# Fitting a nanobody to a MerR-family regulator

The starting design is a nanobody modelled with all three binding loops against its target, a MerR-family transcriptional regulator from Bacillota.

Target: MQIGEKIRKKRISAGIKLIEIAKQTGYSQSYISQIERGIVNPSVVAMQKIADSFGLPTAYFFESSNPVTTSPDITGIVRKRERKGLLYPGSNIIYQLLSPDLQGKIEFLNITAPPGSSTGDEPFIHEGQEWGVILKGTMEIWVKDVRYILEEGDSITFDSSHPHRWTNCGHNELIAVWVVTPPSF

Starting nanobody: QVQLQESGGGLVQAGGSLRLSCAASGRTFITNVMGWFRQAPGKEREFVAAIFTLTGVTKYVDSVKGRFTISRDNSKNTVYLEMNSLKPEDTAVYYCGAARVSYYLAGSLGAYKYWGQGTQVTVSS

Computed backbone of the complex, before any changes:
Amino acid sequence: MQIGEKIRKKRISAGIKLIEIAKQTGYSQSYISQIERGIVNPSVVAMQKIADSFGLPTAYFFESSNPVTTSPDITGIVRKRERKGLLYPGSNIIYQLLSPDLQGKIEFLNITAPPGSSTGDEPFIHEGQEWGVILKGTMEIWVKDVRYILEEGDSITFDSSHPHRWTNCGHNELIAVWVVTPPSF
Amino acid sequence: QVQLQESGGGLVQAGGSLRLSCAASGRTFITNVMGWFRQAPGKEREFVAAIFTLTGVTKYVDSVKGRFTISRDNSKNTVYLEMNSLKPEDTAVYYCGAARVSYYLAGSLGAYKYWGQGTQVTVSS
């Protein structure tokens, strides 16, 4: 099911009008309608704000790219080929869970982003803390409107309640490992 | 911005029931969740239950599951806490709070920005 169809189905089944979502998210009714109809692909931030209005984890609206495993390991091993993907239309950024699920205290992610990929101009804001390390490529990141350039091997730690957003400002694929507590997806 | 007024507290025998109400006024659309917290004498304020006002999705602390029910009436901008099978350890001042939070933070005391003045619930043995 396309992400916009999931949003529309959930909204209608709950008896919710577009104007109510618009008021809570700060987006226009037209924008939310375009998302529902698949005309516009929302940013991750827009999806988080919409999910907040539903009282659902953002991950509810994304399709998994990985097959369902039958039994989790007690130790919690996630094999590379069995990572759960968080995919949605219109994003070139690939988020993969390095943890078995989002039920624990920590969201543990591998991020892969092609050159020019961006989280958008609207910053992330959520309670918690984040840690990141750049494994390949270059990340331009703003935290509380201060701009930083992170190169391969660099790491960053910050309070998630500070507005933050990032881009792949390099010419090569960006690969980073990211940790968030509590989970934000 | 958002004003909250609790009512419905009182004295009740163990095993009894009470229904608390929290009426919200002002710019209520800036919040997506309303919740109940409680504070016993000498203790910290603790989470009891929360409801996402638009969809009715609920969360509860484990100690009240099956005994307490949070609900809403959006036409009145009011949230209710129906408390059944009350125990002396439920004795506390009950506070209504409102916030704008993600799913994971609906029970987080520090995320709530708007508070009522509280209503006393006393459960006698």

Numbering is sequential along each chain, without an antibody scheme. The nanobody's CDR1 sits by target Lys23, Gln24 and Asp52, CDR2 spans target Ile16 and Phe54, and CDR3 reaches across target Pro57 to Glu127 and the C-terminal tail. All structures and outcomes here are computed, with nothing measured in a laboratory.

Each round modifies the running best and is compared with it.

## Round 1

Q: How does the nanobody fare with F29Y+S102L?

A: It is predicted to bind far more weakly. Phe29 rested against target Lys23 and Ser102 grazed target Asp52, but the variant has no reliable placement. Added bulk at either site may be responsible.

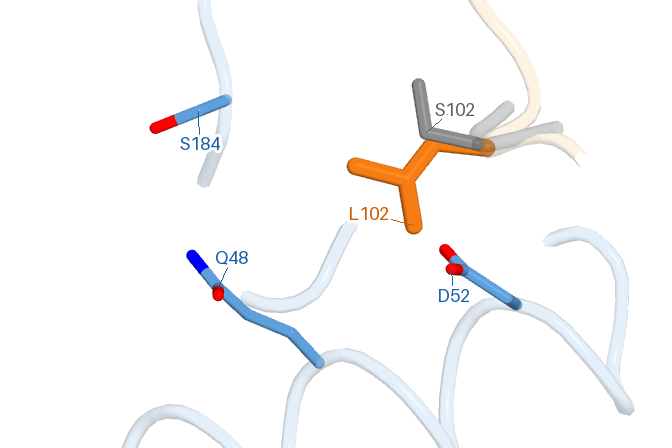
S102L is overlaid on the earlier pose near target Asp52 and Ser184, with the old side chain gray, the new orange and target residues blue. Dashes in these pictures mark polar contacts in a single prediction; the text goes by what most predictions agree on, which may be fewer bonds.

## Round 2

Q: What does F52N+V57T do in CDR2?

A: The modelled interface deteriorates sharply, leaving the pose uncertain. Phe52 covered target Gly55, with Val57 alongside. Glycine leaves backbone exposed, which a flat ring probably covers better than a small amide.

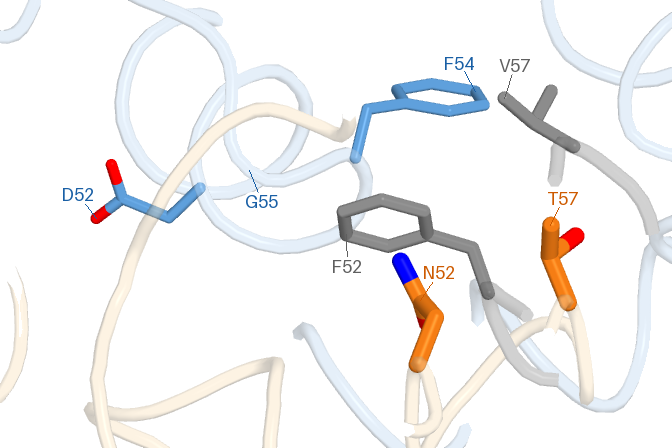
F52N+V57T appears beside target Phe54 and Gly55.

## Round 3

Q: What about T55G+V57I+A111V?

A: It greatly underperforms in silico, with no dependable pose. Thr55 touched target Phe54 and hydrogen-bonded to its backbone, while the other two were peripheral. Glycine removes that side chain and may loosen CDR2.

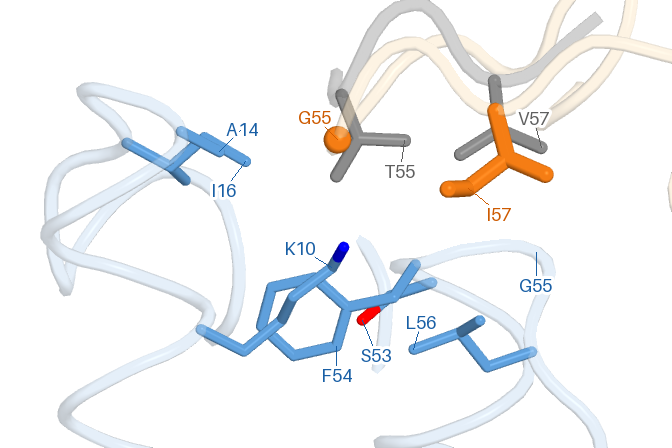
T55G+V57I is shown near target Ile16, Phe54 and Gly55.

## Round 4

Q: What follows from F29I+R100S+Y103S?

A: Predicted binding is much weaker, and the placement unresolved. Besides Phe29's contact, the replacements disturb Arg100, which bonded to target Gln24's backbone, and Tyr103, which lay across target Gly55, Leu56 and Pro57. Serines probably lack the reach.

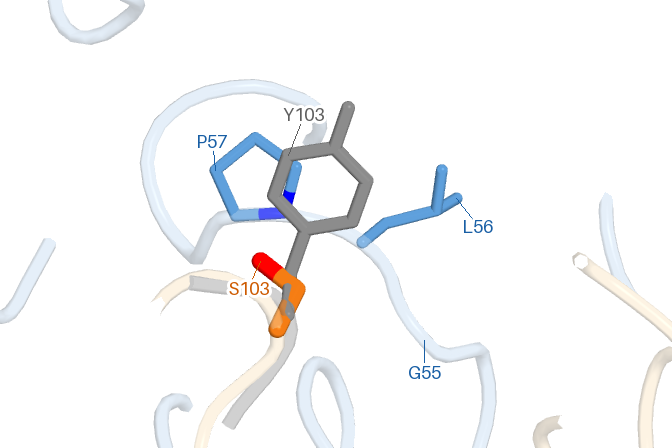
Y103S faces target Gly55, Leu56 and Pro57.

## Round 5

Q: How does F52S+Y104I compare?

A: It underperforms badly in silico and cannot be placed reliably. Two rings disappear: Phe52 over target Gly55, and Tyr104, which met target Pro57 and Pro183 and bonded to Phe185's backbone. Aromatic faces generally suit prolines.

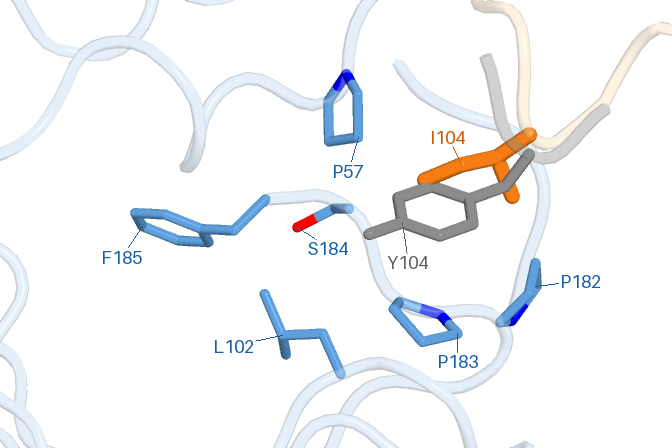
Y104I is overlaid on the earlier pose near target Pro57, Pro183 and Phe185.

## Round 6

Q: What happens with T31I+T53V?

A: Predicted binding is essentially unchanged, so the running best stays. Ile31 keeps Thr31's hydrogen bond to target Gln24, plausibly because it uses the binder's backbone. Binder residue 53 only skims that glutamine either way.

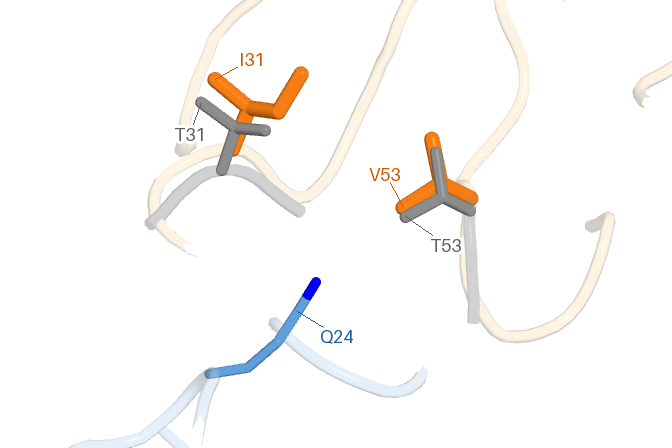
T31I+T53V sits beside target Gln24.

## Round 7

Q: Where does F52Y+S102R lead?

A: The modelled interface deteriorates, and the pose becomes doubtful. The ring over target Gly55 gains a hydroxyl, and a long cation replaces the serine near target Asp52. Either could crowd the surface.

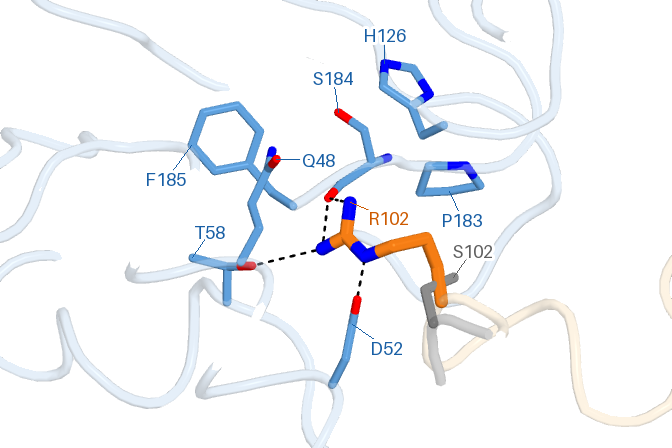
S102R is drawn with target Asp52, His126 and Pro183.

## Round 8

Q: What is the effect of F52N+Y104L?

A: The variant is predicted to bind much more weakly, without a convincing pose. The rings facing target Gly55 and the prolines again vanish together, so their separate contributions remain unknown.

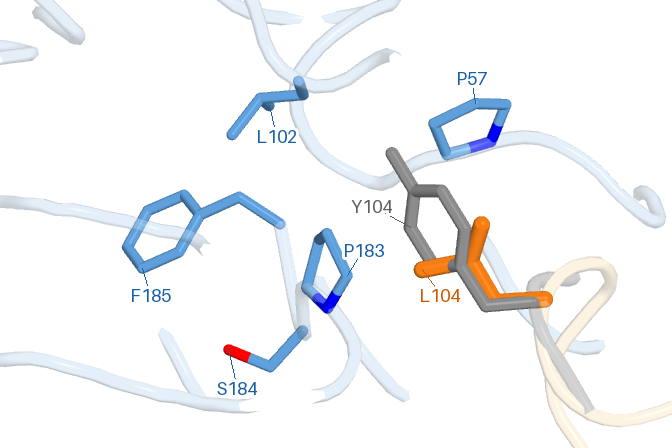
Y104L is overlaid on the earlier pose near target Pro57 and Pro183.

## Round 9

Q: How about L54S+V101N?

A: It underperforms heavily in silico, its position uncertain. Leu54 nestled against target Ile16, Glu20 and Gln24, whereas Val101 hardly reached target Asp52. Losing leucine's nonpolar cover seems the likelier cause.

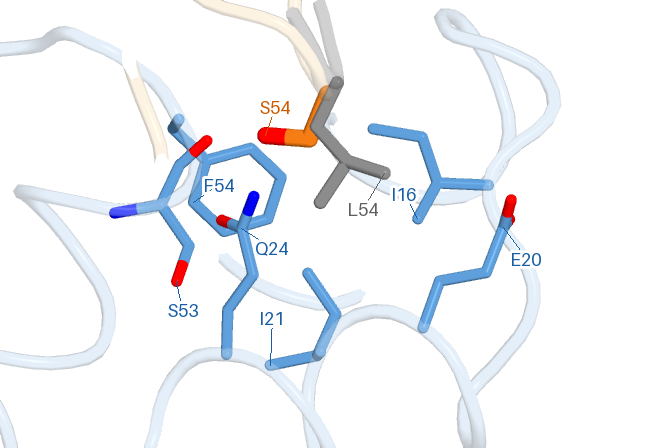
L54S is overlaid on the earlier pose near target Ile16, Glu20 and Gln24.

## Round 10

Q: What does Y104V+L105R do in CDR3?

A: The nanobody is predicted to bind more weakly. Leu105 touched target Glu127 and Pro182; Arg105 forms a salt bridge with that glutamate, and binder Thr53 gains a bond to target Gln24. Yet Val104 merely brushes target Pro182, and losing tyrosine's contacts apparently outweighs those gains.

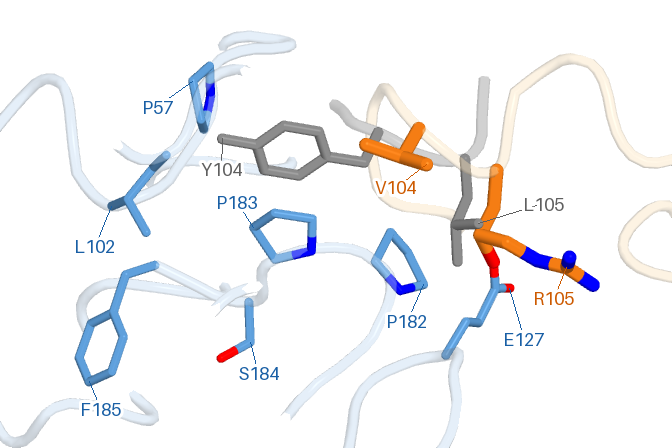
Y104V+L105R appears with target Glu127, Pro182 and Pro183.

## Round 11

Q: How does G110R+A111S fare?

A: The modelled interface improves, making this the running best. Gly110 had no steady contact; Arg110 grazes target Glu127, as binder residue 111 does before and after. Tyr104 now leans on target Phe185. Charge attraction may help, though such light contacts explain little.

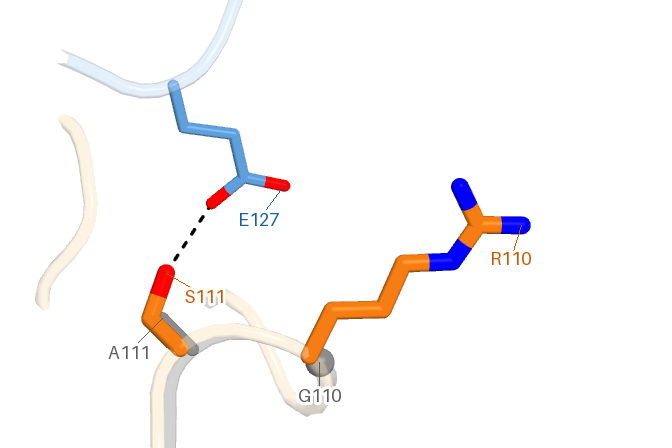
G110R+A111S is shown near target Glu127.

## Round 12

Q: What comes of F29P+Y104S?

A: Predicted binding weakens greatly, and no clear pose emerges. Phe29's ring leaves target Lys23, and Tyr104's leaves target Pro57, Pro183 and Phe185. Proline may also distort CDR1.

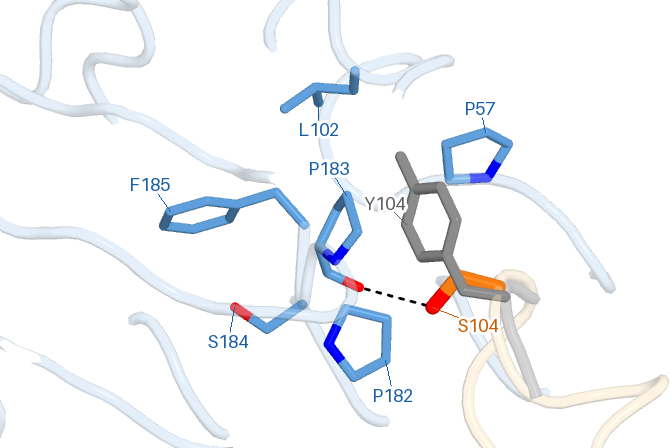
Y104S faces target Pro57, Pro183 and Phe185.

## Round 13

Q: What about Y103R+S111A?

A: It underperforms markedly in silico. Arg103 keeps tyrosine's neighbours and adds a bond to target Gly55's backbone, while Ala111 still skims target Glu127. However, Tyr104 trades target Pro57 and Phe185 for Pro182, suggesting a costly shift next door.

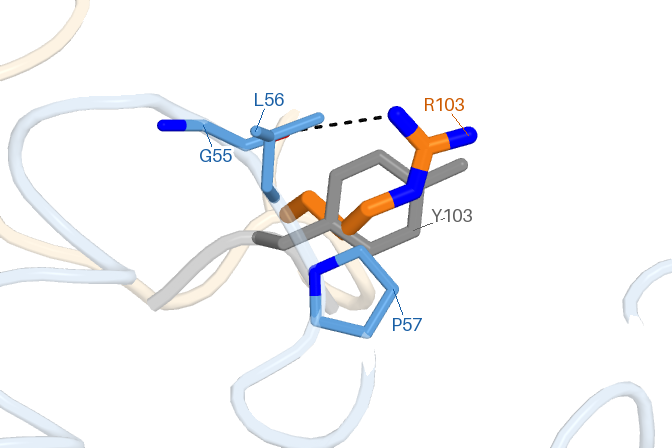
Y103R lies along target Gly55, Leu56 and Pro57.

## Round 14

Q: How does F29L+N32Y+R100W compare?

A: The modelled interface deteriorates severely, with no trustworthy placement. Asn32 bonded to target backbone at Asp52, and Arg100 at Gln24 and Lys49. Bulky rings probably cannot reproduce those bonds, and Leu29 may cover target Lys23 less well.

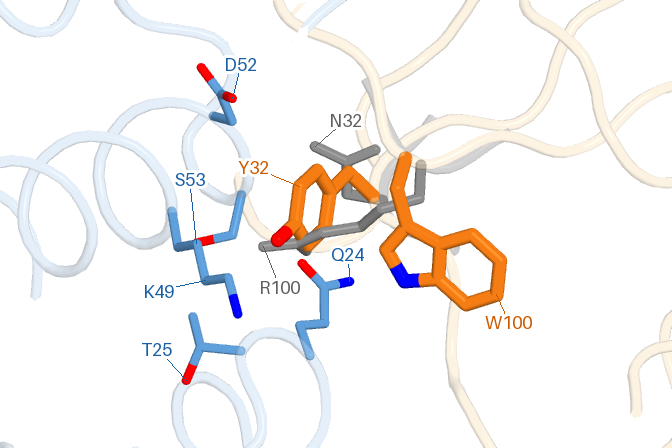
N32Y+R100W is drawn with target Gln24, Lys49 and Asp52.

## Round 15

Q: What happens with Y104R+S111L?

A: It roughly ties in silico and is not kept. Arg104 retains target Pro183 and bonds to target backbone at Leu102 and Phe185, perhaps offsetting the lost ring. Leu111 settles against target Glu127 and Leu54 reaches target Ile21, while Arg100 releases target Lys49.

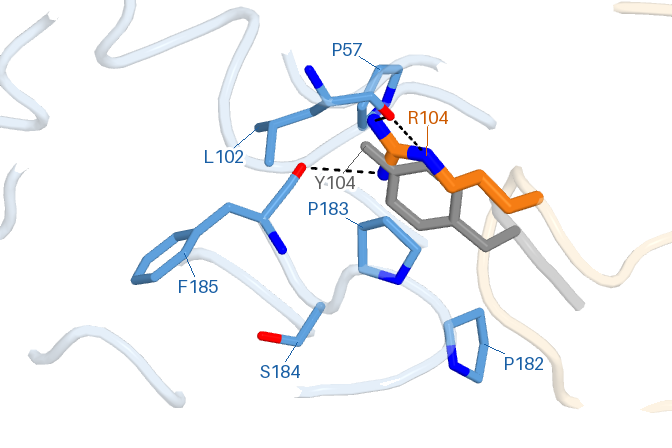
Y104R appears among target Leu102, Pro183 and Phe185.

## Round 16

Q: Where does T55S+L105S lead?

A: The design is predicted to bind more tightly and becomes the running best. Ser55 preserves threonine's contacts with target Phe54. Ser105 gives up target Pro182 but hydrogen-bonds to Glu127, whose carboxylate plausibly prefers a hydroxyl. Tyr104 picks up that proline and Asn32 meets target Gln24, although Arg100 loses target Lys49.

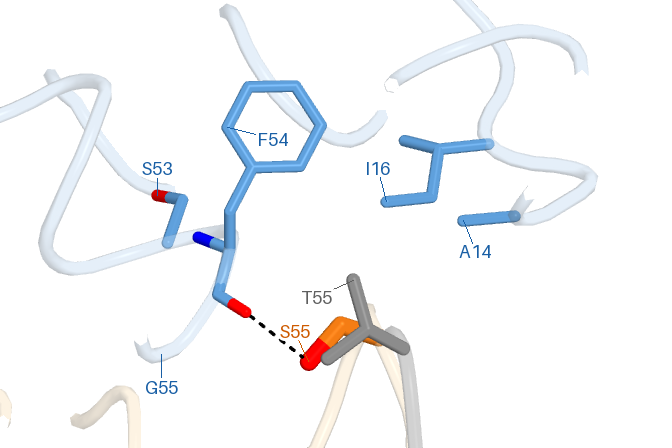
T55S sits near target Ile16 and Phe54.

## Round 17

Q: What follows from N32R+S55T?

A: Expected binding is far weaker, and the pose is unsettled. Asn32 fitted against target Gln24 while bonding to Asp52's backbone. Earlier designs accommodated Thr55, so the long arginine is the likelier culprit.

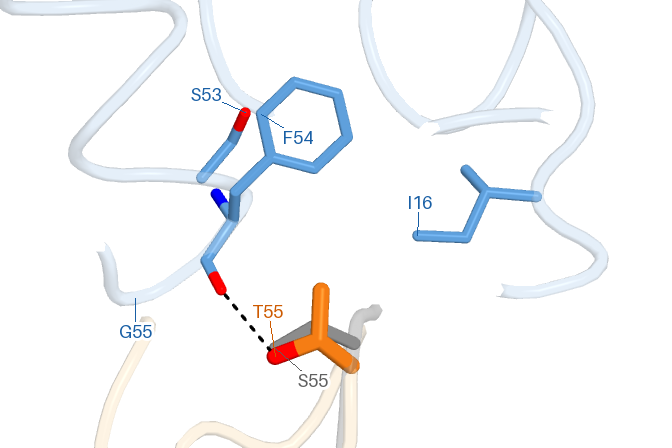
S55T is shown beside target Phe54 and Gly55.

## Round 18

Q: What is the effect of F52W+V101A+S102N?

A: It outperforms the running best in silico and takes its place. Trp52 still covers target Gly55 and, having a ring NH, adds a bond to target Asp52's backbone. Ala101 remains marginal, while Asn102, unlike serine, bonds to target Pro183's backbone. Tyr104 gains target Leu102 as Tyr103 leaves target Gly55. Both new bonds may help, but no replacement is tested alone.

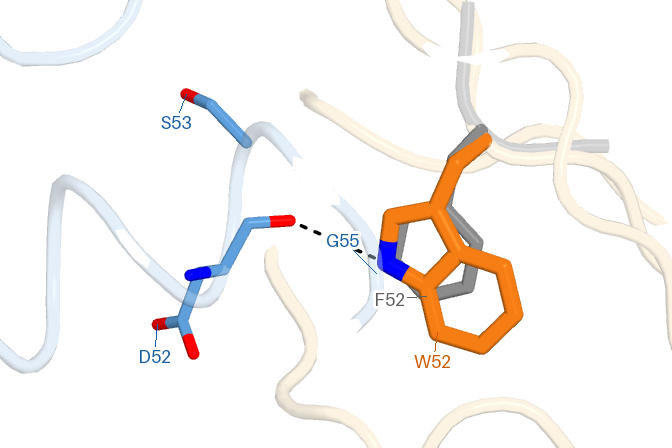
F52W faces target Asp52, Ser53 and Gly55.

## What this target wants

The overall best carries F52W+T55S+V101A+S102N+L105S+G110R+A111S. It has a confidently modelled interface and is predicted to bind far more tightly than the start.

Final nanobody: QVQLQESGGGLVQAGGSLRLSCAASGRTFITNVMGWFRQAPGKEREFVAAIWTLSGVTKYVDSVKGRFTISRDNSKNTVYLEMNSLKPEDTAVYYCGAARANYYSAGSLRSYKYWGQGTQVTVSS

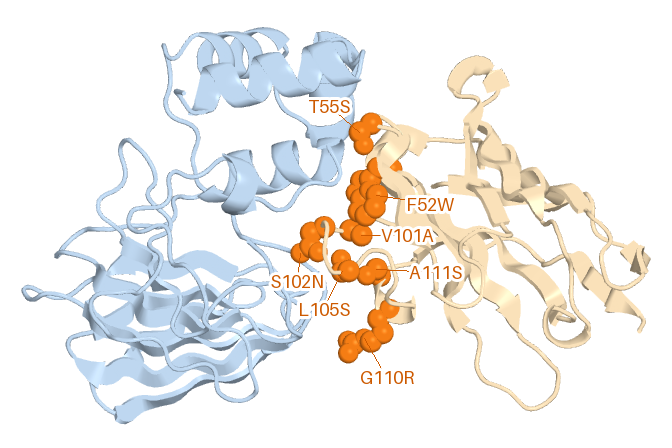
The final complex shows the target in pale blue, the binder in pale orange and the changed side chains as orange spheres.

The predictions favor broad side chains over the target's exposed backbone and nonpolar surfaces: Trp52 on target Gly55, Tyr103 on target Leu56 and Pro57, and Tyr104 against target Pro57, Leu102 and the tail from Pro182 to Phe185. Phe29 covers target Lys23, and Leu54 the patch around target Ile16.

They also favor hydrogen-bond donors of suitable length. Binder Asn32, Ser55, Arg100 and Asn102 all reach target backbone, while Thr53 and the backbone of Thr31 engage target Gln24. Near target Glu127, small polar residues and a positive charge appear suitable; in the final model, Arg110 lies against it and forms a salt bridge with target Asp159.

Because replacements always came in groups, the cautions are inferences. The predictions disfavor shrinking binder positions 52, 54, 103 or 104, enlarging Asn32, and gaining a polar bond at the expense of neighbouring aromatic contacts.